A tyrosine on a helix of the target, DNA-directed RNA polymerase subunit omega from Campylobacterota, sits at the centre of this site. The binder, an antibody Fv, surrounds it with both heavy chain (HC) and light chain (LC). All structures and binding effects described here are computed, not measured in a laboratory.

Target: MQRMEEIAFKALNRVNNDRYLLANILFARIDELSKGAKPLVNMDVKKHKLTDIAMTEVAEGKIALSQIDQL

Starting design: VH: EVQLQQPGPVLVKPGASVRMSCKASGYLSNNSGLNWVKQSHGKSLEWIGIIFYDFDYLKYNQKFKGKATLTVDTSSSTAYMELNSLTSEDSAVYYCTRQASDGDDEYITAYWGQGTSVTVSS VL: DVVLTQTPLSLPVNIGDQASISCKSTKSIYEILGYSLFDWYLQKPGQSPQLLIYLDSNRASGVPDRFSGSGSGTDFTLKISRVEAEDLGVYYCFQLGSESTFGSGTKLEIK

Numbering runs sequentially along each chain, with no antibody scheme. That tyrosine, target Tyr20, hydrogen-bonds to LC Asp39 and nestles among LC Leu37, Tyr54, Leu55 and Leu96 and HC Gln99 and Ile108. Each variant is built on and compared with the template, the best design so far.

## Variant 1: LC I32L and Y35R

When introduced into this binder, LC I32L and Y35R impair predicted binding. Both CDR-L1 positions keep their contacts, but LC Leu37 loses target Arg19 and Ala23. The new arginine lies against target Arg19, so charge repulsion may contribute.

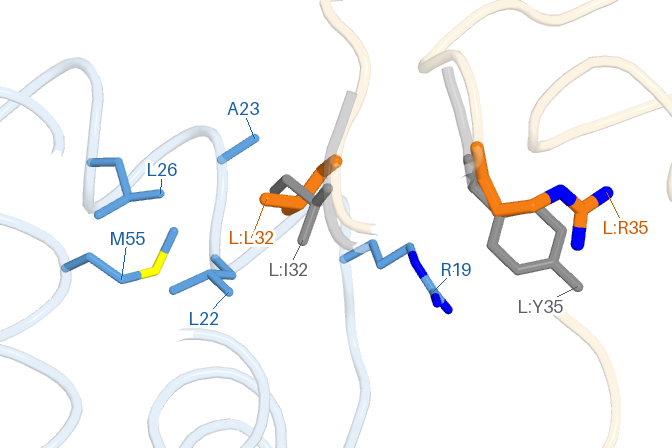
LC I32L and Y35R near target Arg19, Leu22 and Ala23, with old side chains gray, new ones orange and target residues blue. Only one of the repeated predictions is pictured each time, with dashes for its possible hydrogen bonds; the text goes by what most predictions agree on, which may be fewer bonds.

## Variant 2: LC Y30F and L37F

For LC Y30F with L37F, the predicted verdict is a gain. Without its hydroxyl, LC residue 30 keeps target Phe27 and adds Ala23, while LC Phe37 retains target Arg19, Tyr20 and Ala23. Nonpolar rings seem to suit this helix face, even though LC Ile32 loses target Arg19 and LC Leu33 loses target Leu12. Both substitutions enter the template.

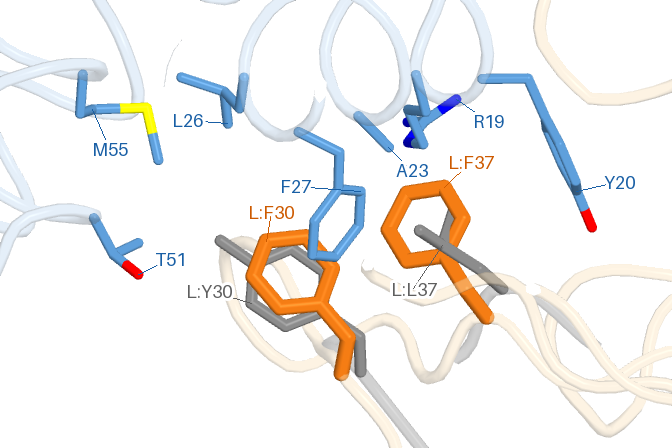
LC Y30F and L37F with target Arg19, Tyr20, Ala23 and Phe27.

## Variant 3: HC N30S and N31T

Swapped into the template, HC N30S and N31T hardly alter modelled binding. Neither residue at HC position 30 makes lasting contact, and position 31 only grazes the target before and after, which may explain the indifference. The template stays.

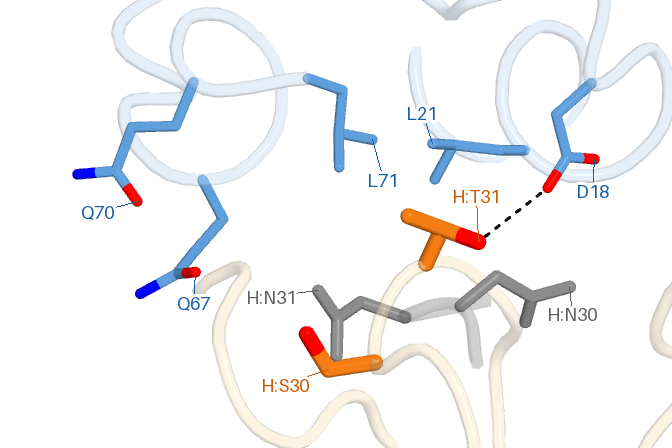
HC N30S and N31T near target Asp18, Leu21 and Gln67.

## Variant 4: LC F30E and F37I

Introducing LC F30E and F37I weakens predicted binding. LC Glu30 loses target Ala23 and only brushes Phe27, LC Ile37 loses target Arg19, and the binder shifts. A charge on a nonpolar patch and a smaller, branched side chain are both plausible costs.

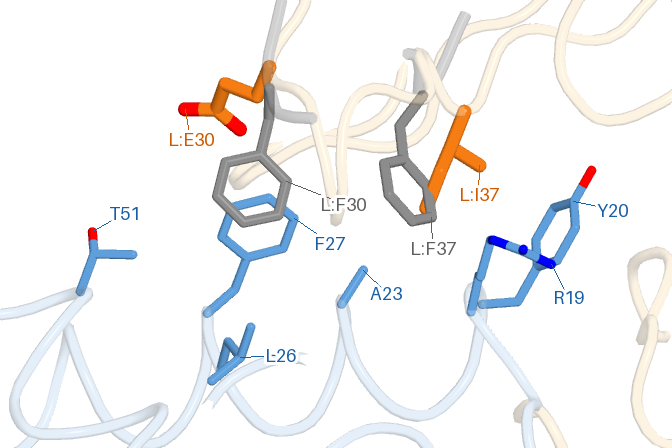
LC F30E and F37I with target Arg19, Ala23 and Phe27.

## Variant 5: HC I108V and LC S98L

For HC I108V with LC S98L, the computed verdict is neutral. The shorter HC Val108 loses target Tyr20, while LC Leu98 settles against target Phe27 and Ile30, where serine only skimmed Phe27. The effects may cancel, and neither substitution is kept.

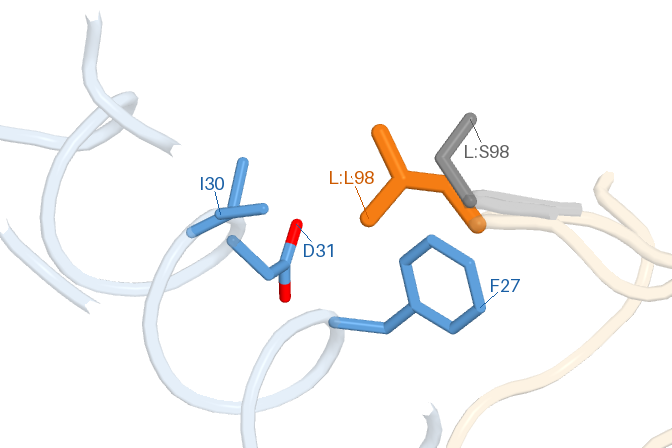
LC S98L beside target Phe27 and Ile30.

## Variant 6: HC F52N and D54N

Placed in the template, HC F52N and D54N leave expected binding about the same. HC residue 52 loosens its contact with target Asn24, and residue 54 still hydrogen-bonds to target Ser66. HC Phe55 picks up target Leu21 and Asn24, perhaps compensating. The template stands.

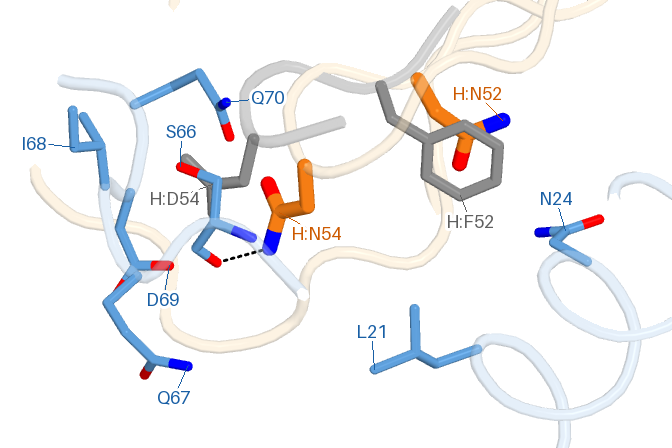
HC F52N and D54N near target Asn24 and Ser66.

## Variant 7: HC D54L and LC L37's replacement, F37A

When introduced together, HC D54L and LC F37A impair modelled binding. HC Leu54 trades a hydrogen bond with target Ser66 for packing against Gln67. LC Ala37 gives up the ring's contacts with target Arg19, Tyr20 and Ala23, and this central loss is the likelier cause.

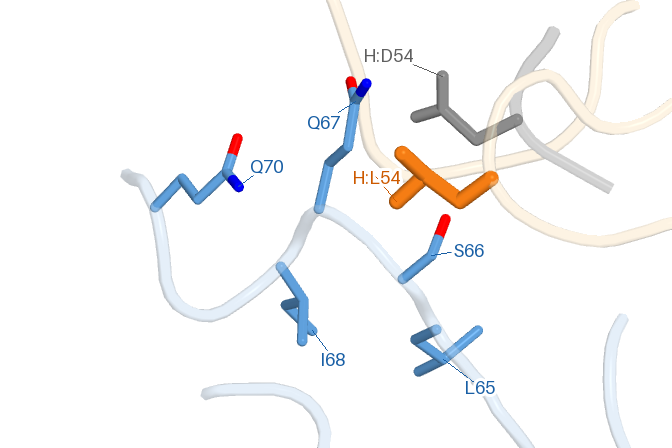
HC D54L near target Ser66 and Gln67.

## Variant 8: HC N31G and LC I32P

For HC N31G with LC I32P, the predicted verdict is a large loss. HC residue 31 remains marginal, but LC Pro32 leaves target Leu22, Ala23 and Met55 for Leu26. The binder moves, and LC Leu55 loses its hydrogen bond to target Tyr20. Proline restricts the backbone and may distort CDR-L1.

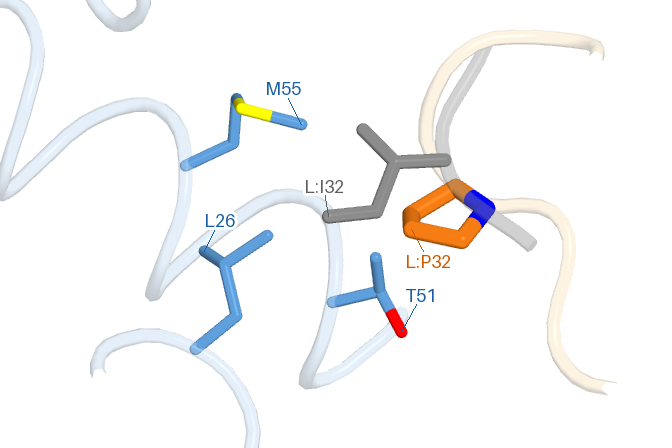
LC I32P near target Leu26 and Met55, with the old binder overlaid on the new pose.

## Variant 9: HC D54S and LC G97V

Swapped into the template, HC D54S and LC G97V sharply reduce predicted binding. Local contacts explain little: HC Ser54 still bonds to target Ser66, and LC Val97 still grazes target Phe27. However, the binder repositions and LC Tyr54 loses target Tyr20. CDR-L3 may need glycine's small size or backbone freedom.

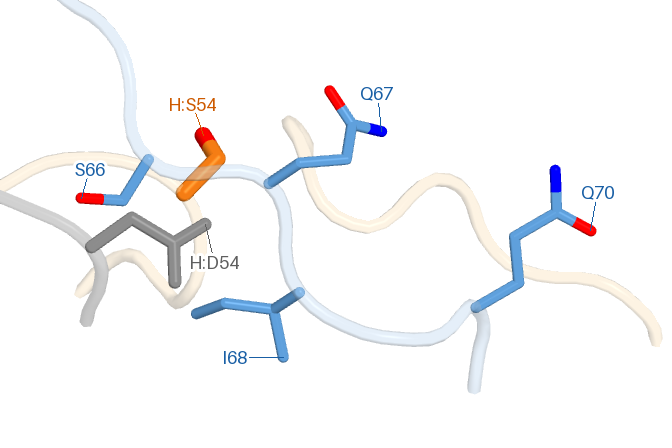
HC D54S beside target Ser66 and Gln67.

## Variant 10: HC D54Y and F55L

Introducing HC D54Y and F55L has little effect on computed binding. HC Tyr54 rests against target Gln67 instead of bonding to Ser66, and HC Leu55 keeps target Ile25 but loses Leu65. This edge appears tolerant, and the template is unchanged.

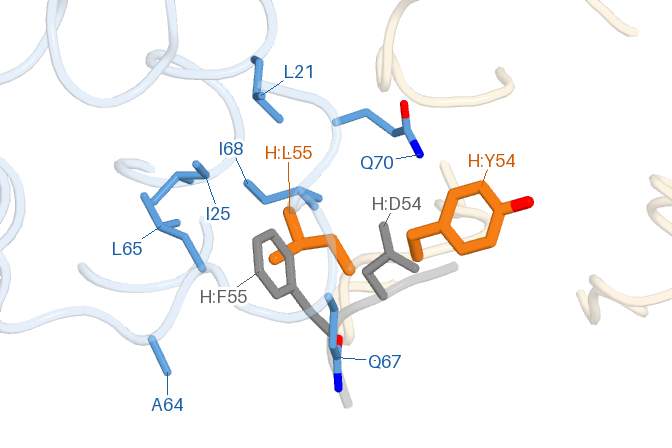
HC D54Y and F55L with target Ile25, Leu65 and Gln67.

## Variant 11: LC F30I and L55M

For LC F30I with L55M, the modelled verdict is a loss. LC Ile30 holds target Phe27 but loses Ala23. LC Met55 still lies against target Arg19 and Tyr20, but the backbone hydrogen bond with Tyr20 disappears and the binder shifts. Either the missing ring or the missing bond could be responsible.

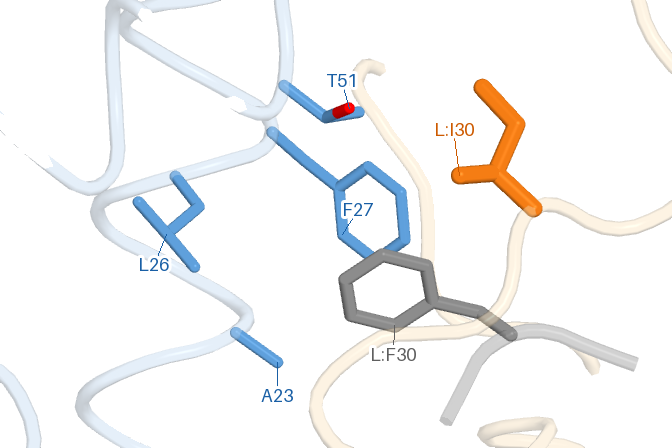
LC F30I near target Ala23 and Phe27.

## Variant 12: HC D54G and LC Y35E

Placed in the template, HC D54G and LC Y35E boost predicted binding. LC Glu35 preserves tyrosine's packing against target Arg19 and adds a salt bridge. HC Gly54 gives up the bond to target Ser66 and only brushes Leu65 and Ile68. Charge pairing is an attractive explanation, though removing an acid near target Asp69 could also help. Both substitutions are carried forward.

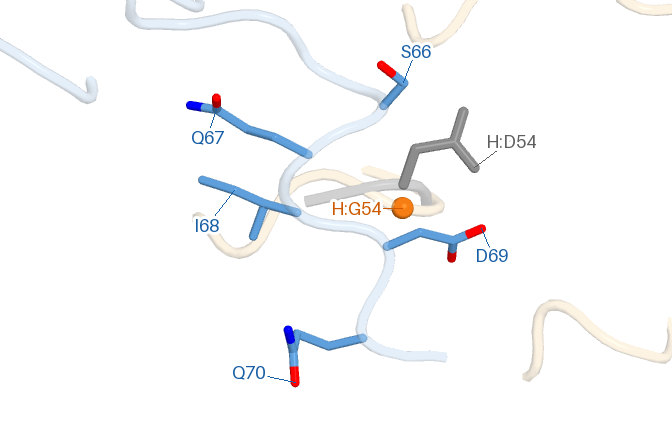
HC D54G near target Ser66, Ile68 and Asp69.

## Variant 13: HC F55Y and A100P

When introduced into this binder, HC F55Y and A100P scarcely affect expected binding. HC Tyr55 exchanges target Ile25 and Leu65 for Gln67 and Ile68. HC Pro100 reaches target Tyr20, and HC Ser101 gains a hydrogen bond to target Asp18. The added contacts bring no clear benefit, so the template stays.

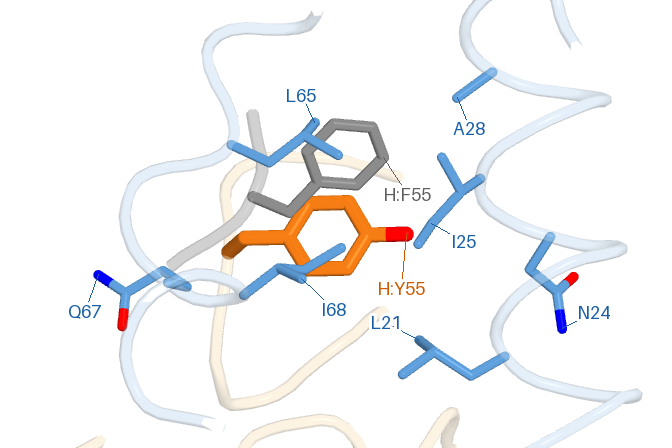
HC F55Y among target Ile25, Leu65, Gln67 and Ile68.

## Variant 14: HC Q99S and A100P

For HC Q99S with A100P, the predicted verdict is neutral. The proline contact with target Tyr20 and the bond to Asp18 recur. Possibly offsetting them, HC Ser99 largely surrenders glutamine's contact with Tyr20, and LC Glu35 loses packing against target Arg19. Neither substitution is kept.

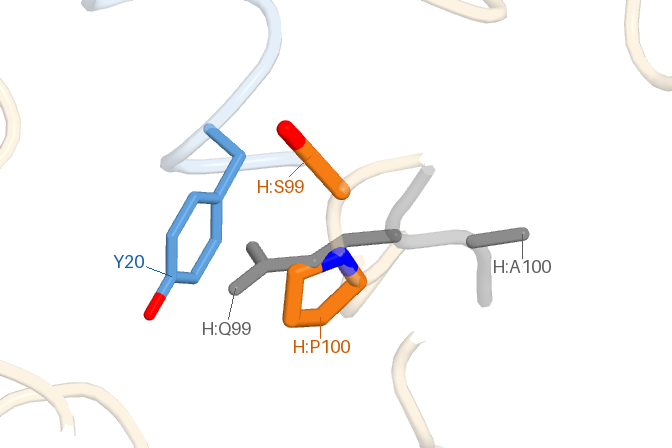
HC Q99S and A100P beside target Tyr20.

## Variant 15: HC D56Y and LC L96M

Swapped into the template, HC D56Y and LC L96M do not appreciably alter modelled binding. HC residue 56 makes no stable contact in either form. LC Met96 keeps target Tyr20 and Phe27 and adds Asn24, apparently filling much the same role as leucine. The template stands.

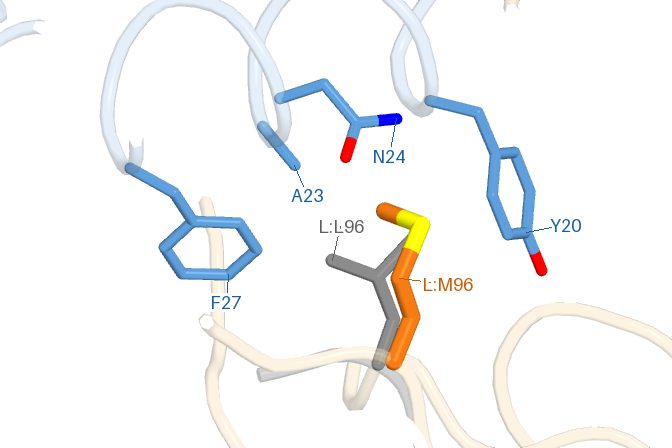
LC L96M with target Tyr20, Asn24 and Phe27.

## The resulting design

Variant 12 is the best overall and is predicted to bind better than the start. It carries LC Y30F, Y35E and L37F and HC D54G.

Final design: VH: EVQLQQPGPVLVKPGASVRMSCKASGYLSNNSGLNWVKQSHGKSLEWIGIIFYGFDYLKYNQKFKGKATLTVDTSSSTAYMELNSLTSEDSAVYYCTRQASDGDDEYITAYWGQGTSVTVSS VL: DVVLTQTPLSLPVNIGDQASISCKSTKSIFEILGESFFDWYLQKPGQSPQLLIYLDSNRASGVPDRFSGSGSGTDFTLKISRVEAEDLGVYYCFQLGSESTFGSGTKLEIK

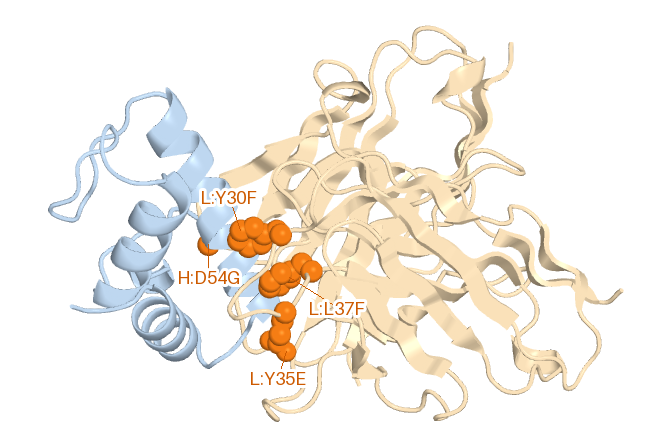
The final complex, with the target pale blue, the binder pale orange and side chains that differ from the start as orange spheres.

## What this target wants

The predictions favor a binder that encloses target Tyr20 and covers the neighbouring helix face. They prefer phenylalanine at LC 30 and 37, over target Ala23, Phe27 and Tyr20, and glutamate at LC 35, opposite target Arg19. LC Asp39 and Leu55 supply hydrogen bonds to Tyr20, and HC Lys59 pairs with target Asp31. Because substitutions come in pairs, each individual preference remains an inference.

HC 30, 31 and much of CDR-H2 appear more permissive. The predictions disfavor designs with a positive charge facing target Arg19, nonaromatic residues at LC 30 or 37, proline at LC 32, or valine in place of LC Gly97.